The target is the mRNA-degrading endonuclease toxin of a MazEF toxin-antitoxin module from Actinomycetes.

Target sequence: MTKFARGQVWRADVPFNDEPAAGKYRPVVVIGISKFGNDEDGVLLVVPVTSFGDGGSPRNGDVVIDDHSQAGLKGRSWARARRLWGLSPRALDAQKGSTGTVSPEVMSAILTEVEKLF

Starting nanobody, numbered sequentially along the chain: QVQLVESGGGLVQPGRSLRLSCAASGYIDIIIRSAWYRQAPGKQRELVASIGILGRTNYADSVKGRFTISRDNGKNTVYLQMNSLKPEDTAVYYCNVQPFDYWGQGTQVTVSS

Co-folded model of the target and the binder:
Amino acid sequence: MTKFARGQVWRADVPFNDEPAAGKYRPVVVIGISKFGNDEDGVLLVVPVTSFGDGGSPRNGDVVIDDHSQAGLKGRSWARARRLWGLSPRALDAQKGSTGTVSPEVMSAILTEVEKLF
Amino acid sequence: QVQLVESGGGLVQPGRSLRLSCAASGYIDIIIRSAWYRQAPGKQRELVASIGILGRTNYADSVKGRFTISRDNGKNTVYLQMNSLKPEDTAVYYCNVQPFDYWGQGTQVTVSS
Repeated sequence: MTKFARGQVWRADVPFNDEPAAGKYRPVVVIGISKFGNDEDGVLLVVPVTSFGDGGSPRNGDVVIDDHSQAGLKGRSWARARRLWGLSPRALDAQKGSTGTVSPEVMSAILTEVEKLF
Repeated sequence: QVQLVESGGGLVQPGRSLRLSCAASGYIDIIIRSAWYRQAPGKQRELVASIGILGRTNYADSVKGRFTISRDNGKNTVYLQMNSLKPEDTAVYYCNVQPFDYWGQGTQVTVSS
């Protein structure tokens, strides 16, 4: 059984800079994993999270996370569902672990937007 | 590395049916979109059918009404039911899954008298 579950929020070092004010150490929502063998050699699929306090606003396709405390987030945030990315599990902050989960409703909305990319 | 394996191809007469299956050799937690492509000799690979995680389907015009793509979410398996087969359906059929972008090696379908 993998230690990663869909809907978990982790902090991660990400390779993209779509929100310069947020930096590259950011929350991500786990979408899933593909592996052949152990988790650490797999590919995690994630979407980044940005807070309203980062000076931005949601874009088309973003999913607002209203229940931010359940997700372990400091304030209202959004998942940038169309910024789907593959990460090594080693990019996650393993010492913090998962900070929480998004609700099933938020996860379903994320998957709806992610599906449009394919 | 994860690999996809197609099965169910073969030689059939026009008007008959085949069902293709696609399974993974590793663990894939999520598939957002599964697709079947085909390639006949001397032709470009073309999309035949796709199905998304929410059940939305897309079909090439040449197969609409004859082919049905489906998925078993519990097994992460995708199927292509091919009815009323025609000689022009003859091709190697490949499955593909996204976003991981895995491809199978293909299975031959031959429709001939």

All structures and binding outcomes described here are computed, not measured.

Trial 1 makes L54Y/F100G in the starting nanobody. L54, in CDR2, rests against target T112 and E115 and hydrogen-bonds to E115 through its backbone, while F100, in CDR3, covers target I33, S34, V43 and L45. The result is a large predicted loss. The variant cannot be placed reliably on the target. Removing a ring from a mostly hydrophobic patch is a plausible cause, but the two mutations are not separated, and neither is kept.

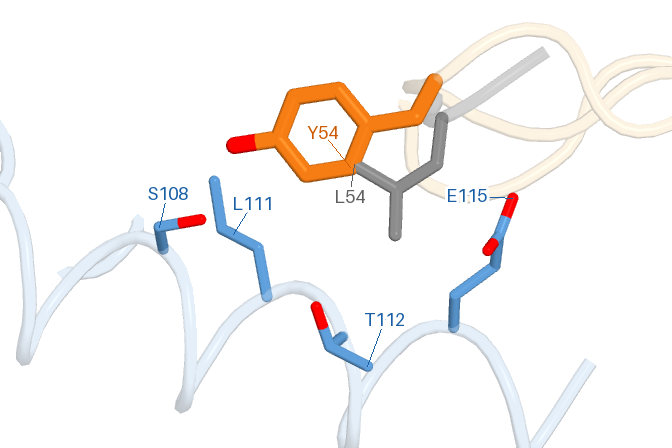
L54Y laid onto the earlier pose near target S108, L111, T112 and E115, with the old side chain gray, the new one orange and target residues blue. Only one of the repeated predictions is pictured each time, with dashes for its possible hydrogen bonds; the text counts only contacts that most of the models share.

Trial 2 tests G52Y in CDR2, where the glycine only grazes target E115. It gives a predicted gain and becomes the working design. Y52 lies against target E115 and F118 and hydrogen-bonds to the F118 backbone. The tyrosine probably fills unused space while adding a polar anchor, outweighing the loss of the salt bridge from binder D29 to target R6 and of hydrogen bonds from binder R33 and I53.

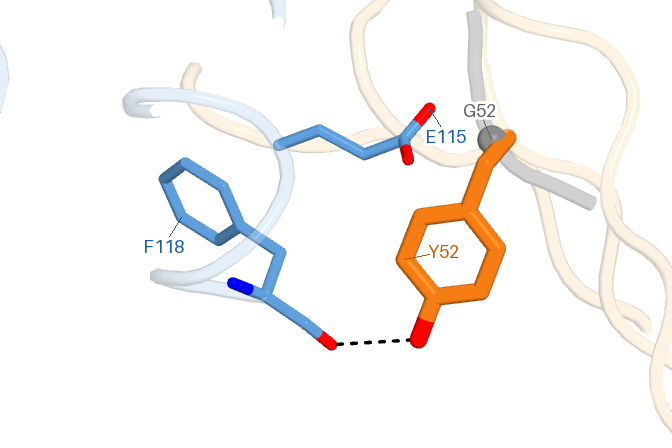
G52Y beside target E115 and F118.

Trial 3 introduces D29Y in CDR1. D29 sits against target G32 and I33 and hydrogen-bonds to R6 and the I33 backbone. A predicted loss follows. The pose shifts, Y29 touches only target S34, and binder Y27 loses its backbone hydrogen bond to target K35. The ring seems too bulky for a place where the two backbones approach closely.

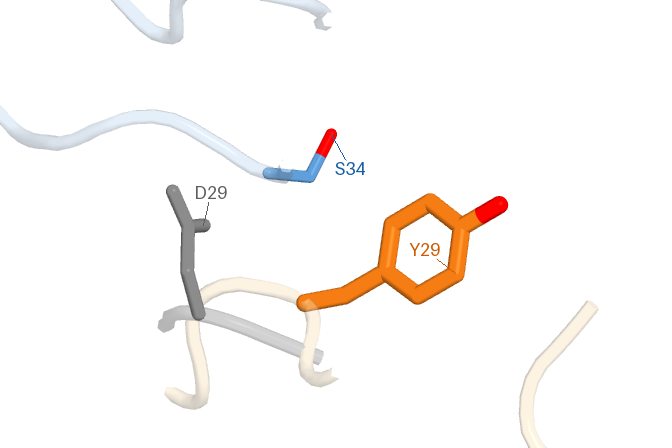
D29Y near target S34, with the old binder laid onto the new pose.

Trial 4 combines G26S/Y52V. G26, in CDR1, brushes target K35 and F36, and Y52 engages E115 and F118. The pair produces a predicted loss. S26 remains peripheral, while V52 keeps E115 but no longer reaches F118. The shorter side chain at 52 is the likelier cause, although binder Y27 also loses contacts and G26S may contribute.

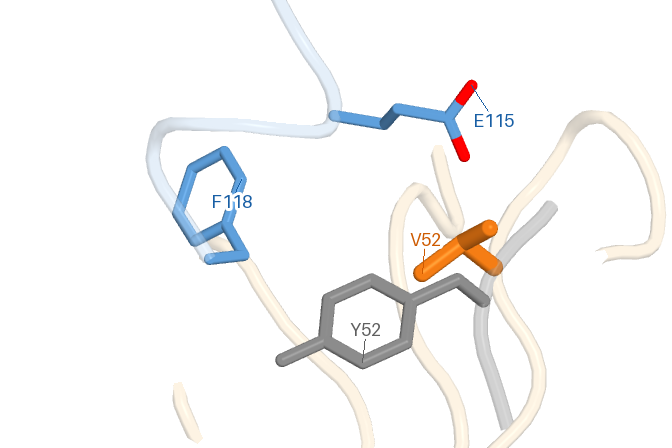
Y52V beside target E115 and F118.

Trial 5 pairs D29Y/F100L, replacing the aspartate bonded to target R6 and I33 and the phenylalanine over I33, S34, V43 and L45. The predicted loss is large. In a shifted pose, Y29 touches target S34 and L100 moves to F36. Because D29Y alone costs less, F100L appears to add to the damage, suggesting that hydrophobicity alone is insufficient at 100.

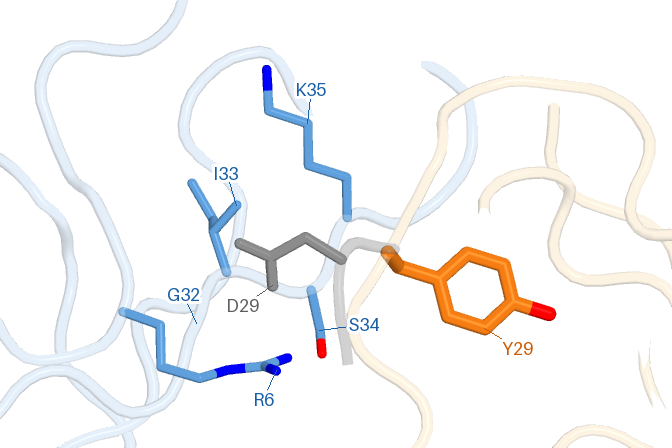
D29Y among target R6, G32, I33, S34 and K35.

Trial 6 makes P99L in CDR3, where the proline nestles against target L45, L84 and F118. This brings a large predicted loss. L99 retains L45 and F118 but not L84, and several CDR1 contacts disappear. Proline's compact ring and restricted backbone probably hold the loop in a shape that leucine cannot maintain.

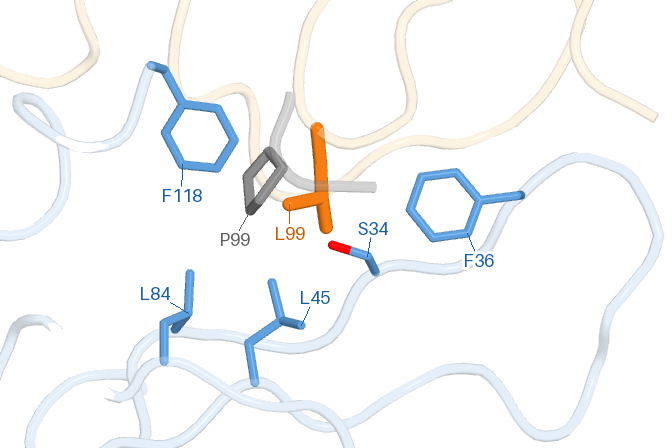
P99L with target S34, F36, L45, L84 and F118.

Trial 7 tests F100V alone, again at the ring covering target I33, S34, V43 and L45. The model returns a predicted loss. V100 makes no lasting contact, the pose shifts, and binder Y27 loses its backbone bond to target K35. Valine is apparently too short to span this patch.

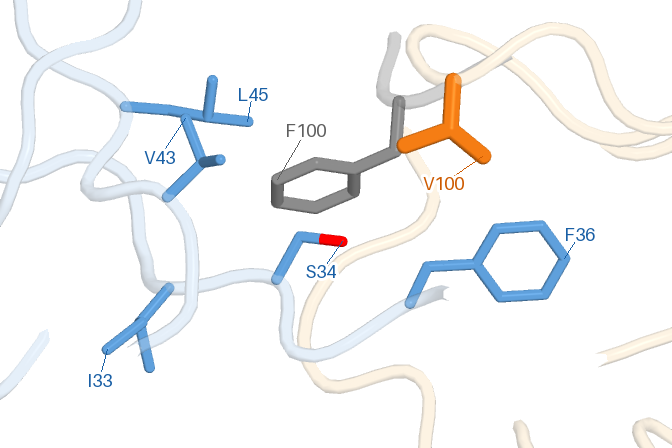
F100V with target I33, S34, F36, V43 and L45.

Trial 8 makes D29S at the CDR1 residue that lies against target G32 and I33 and bonds to R6 and I33. The outcome is a predicted gain, and S29 joins Y52 in the working design. Serine preserves the hydrogen bonds while giving up the packing against G32 and I33. With the R6 salt bridge already absent, a small neutral side chain may fit here without the cost of partly burying a charge.

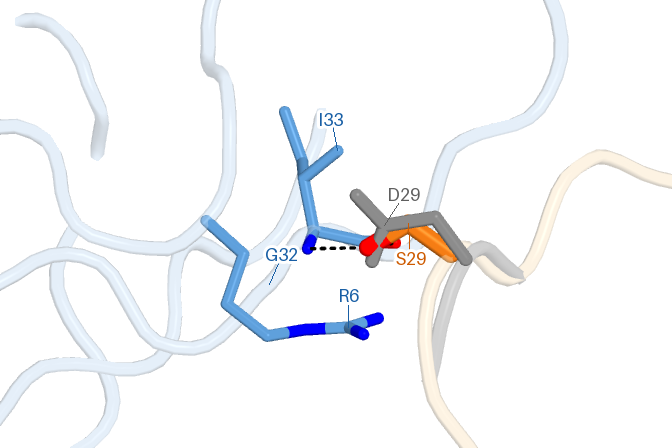
D29S beside target R6, G32 and I33.

Trial 9 applies F100H to the ring that contacts target I33, S34, V43 and L45. A large predicted loss results. H100 hydrogen-bonds to target S34 and touches F36 but leaves I33, V43 and L45. A polar ring seems a poor partner for those aliphatic side chains, and the new bond does not compensate.

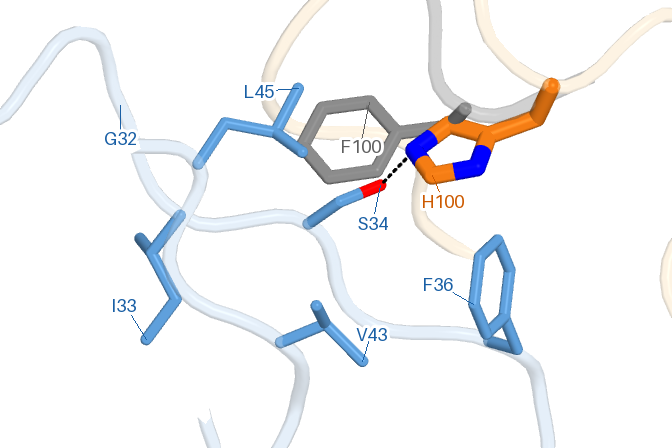
F100H with target G32, I33, S34, F36, V43 and L45.

Trial 10 combines Y27D/I53K. Y27, in CDR1, contacts target M1, T2, I33 and K35 and pairs with the K35 backbone, whereas I53, in CDR2, only skims E115. Together they give a large predicted loss. No dependable binding pose emerges, even though each new charge could in principle complement a nearby target residue. Losing the broad tyrosine surface may matter most, but this pair cannot establish that.

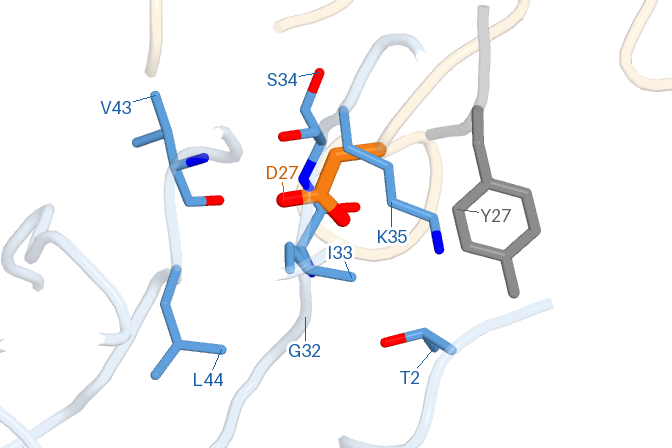
Y27D laid onto the earlier pose near target T2, I33, S34 and K35.

Trial 11 makes Y102Q in CDR3, where the tyrosine both touches and hydrogen-bonds to target S34. It registers as a predicted loss. Q102 holds no persistent contact, and binder V2 and Y27 lose interactions with target K35. Glutamine can form hydrogen bonds but probably lacks the reach and rigidity to replace the ring.

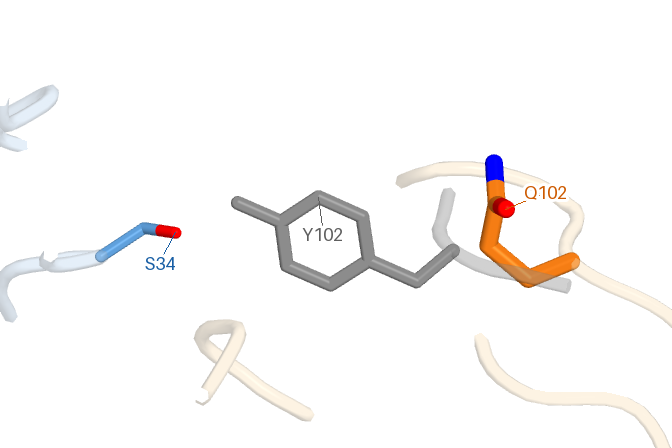
Y102Q near target S34.

Trial 12 tests Y52W at the tyrosine that lies against target E115 and F118 and bonds to the F118 backbone. The predicted loss is large. W52 touches both residues but lacks the hydrogen bond, and binder R33 loses contact with F118. A new salt bridge from binder R56 to target E115 does not make up the difference. Tyrosine's size and hydroxyl therefore seem to matter beyond its aromatic character.

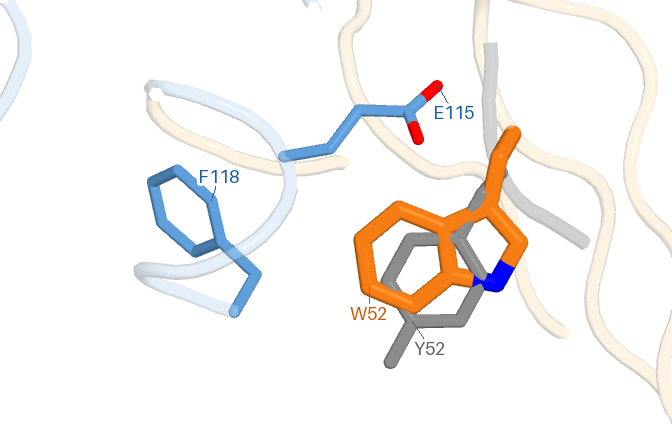
Y52W beside target E115 and F118.

Trial 13 combines I30V/L54M. I30, in CDR1, contacts target R6 and I31, while L54 contacts T112 and E115. The pair yields a predicted gain, and both mutations enter the working design. V30 adds contact with target G32. M54 trades T112 for L111 while keeping its contact and backbone bond with E115, and binder I53 also reaches L111. A smaller residue at 30 and a more flexible one at 54 may allow a closer fit, but neither can be credited alone.

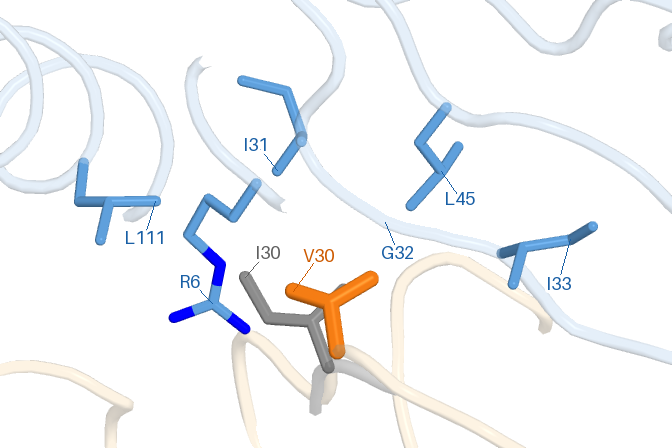
I30V among target R6, I31, G32, I33, L45 and L111.

Trial 14 makes V30L at the valine seated against target R6, I31 and G32. It leads to a large predicted loss. L30 leaves R6 and reaches target L111, which binder I53 and M54 no longer touch. Since the equally large isoleucine was tolerated earlier, shape is the likely issue: valine and isoleucine branch next to the backbone, and leucine branches farther out.

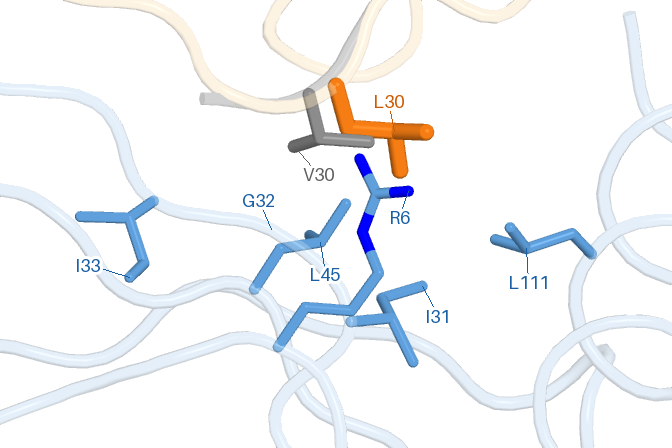
V30L among target R6, I31, G32, I33, L45 and L111.

Trial 15 pairs S29D/I53A. S29 hydrogen-bonds to target R6 and I33, and I53 rests on L111. The combination shows a large predicted loss. D29 keeps the hydrogen bonds, but A53 loses L111, and binder Y27 and V30 lose contacts with the target's N-terminal region. Reversing the serine substitution and shrinking a hydrophobic side chain probably both contribute.

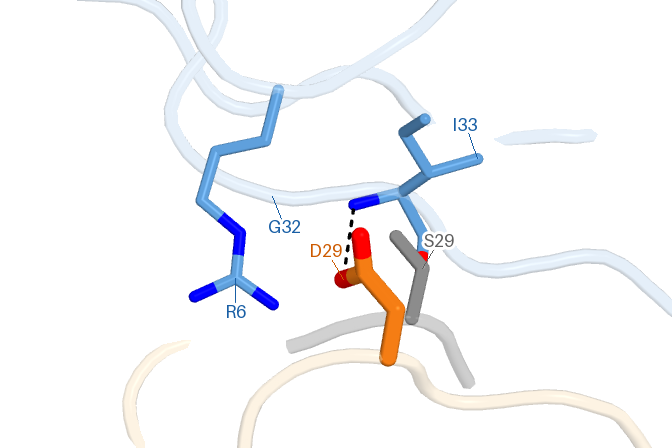
S29D beside target R6, G32 and I33.

Trial 16 introduces I32P in CDR1, where the isoleucine contacts target V114, E115 and F118. The outcome is a large predicted loss. P32 touches target L45 and F118 but leaves the helix residues V114 and E115, and binder S29 loses its bond to target R6. Proline likely both shortens the reach and distorts the loop.

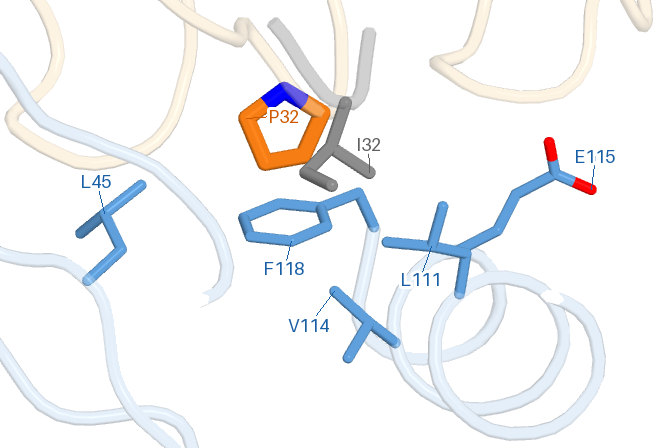
I32P with target L45, L111, V114, E115 and F118.

Trial 17 combines R33T/R56P. Binder R33, in CDR1, leans on target F118, and R56, in CDR2, has only a marginal contact with E115. A large predicted loss follows. The model finds no convincing pose, so contacts cannot explain the result. Either the shorter side chain at 33 or a proline constraint on CDR2 could be responsible.

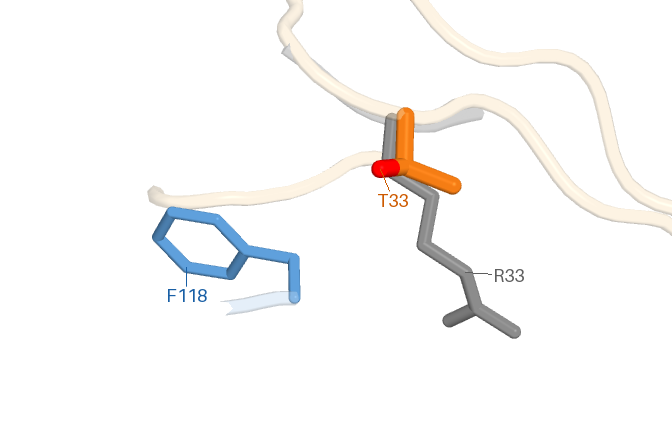
R33T near target F118.

Trial 18 makes Y27L/Y52I. Y27 contacts target M1, T2, I33 and K35, and Y52 engages E115 and F118. The predicted loss is large. The variant's position on the target is uncertain. Aliphatic side chains probably cannot replace both rings and the Y52 hydroxyl, though the share of each mutation is unknown.

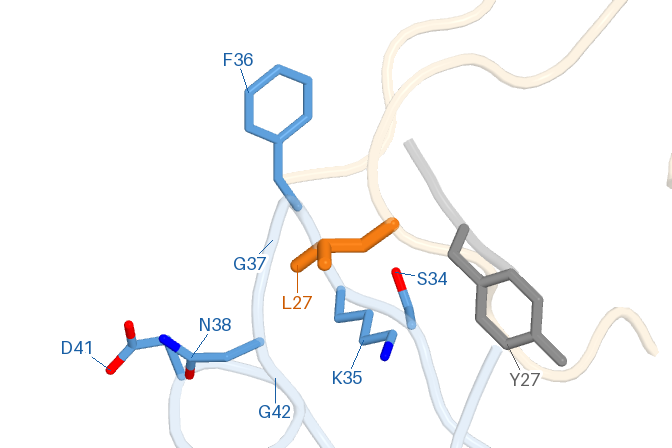
Y27L laid onto the earlier pose near target S34, K35, F36 and G37.

Trial 19 tests V30F at the valine against target R6, I31 and G32. It gives a large predicted loss. F30 leaves R6 for target L45, and binder Y27 loses M1, T2 and I33. The ring appears to displace CDR1, consistent with a site that suits compact side chains branched near the backbone.

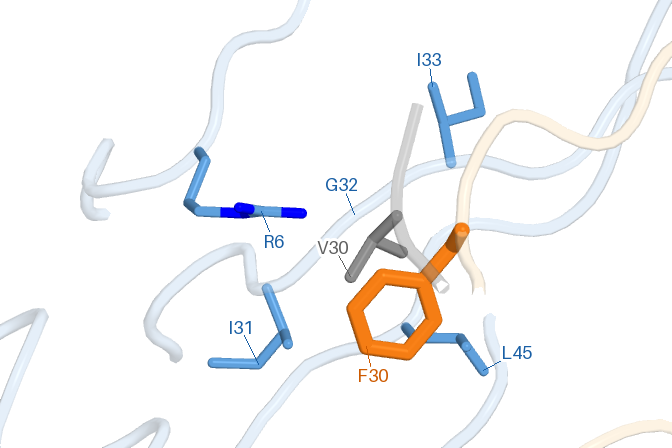
V30F among target R6, I31, G32, I33 and L45.

The best design overall is the working design from trial 13, which carries D29S/I30V/G52Y/L54M. It shows a large predicted gain over the start, and its interface is modelled with confidence.

Final sequence: QVQLVESGGGLVQPGRSLRLSCAASGYISVIIRSAWYRQAPGKQRELVASIYIMGRTNYADSVKGRFTISRDNGKNTVYLQMNSLKPEDTAVYYCNVQPFDYWGQGTQVTVSS

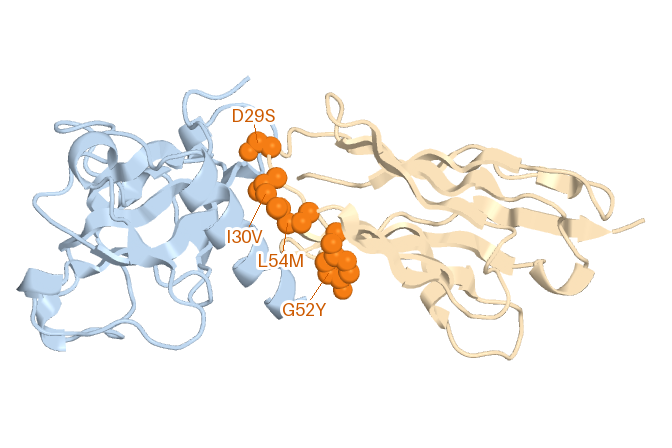
The final complex, with the target pale blue, the binder pale orange and side chains that differ from the start as orange spheres.

The predictions favor a binder that follows the target from I31 to K35 with close backbone pairing while covering the neighboring hydrophobic surface. In CDR1, they favor keeping Y27 against target K35, a small neutral hydrogen-bonding residue at 29, and a compact branched one such as valine at 30. Binder I32 and R33 are best retained against target F118. In CDR2, tyrosine at 52 supplies both packing and a hydrogen bond to the F118 backbone, and hydrophobic residues at 53 and 54 cover target L111. In CDR3, the favored set is P99 against target L45, L84 and F118, a nonpolar aromatic F100 over V43 and L45, and Y102 bonded to S34. The predictions disfavor bulky rings at 29 and 30, leucine at 30 or 99, proline at 32, tryptophan at 52, smaller or polar residues at 100, and glutamine at 102.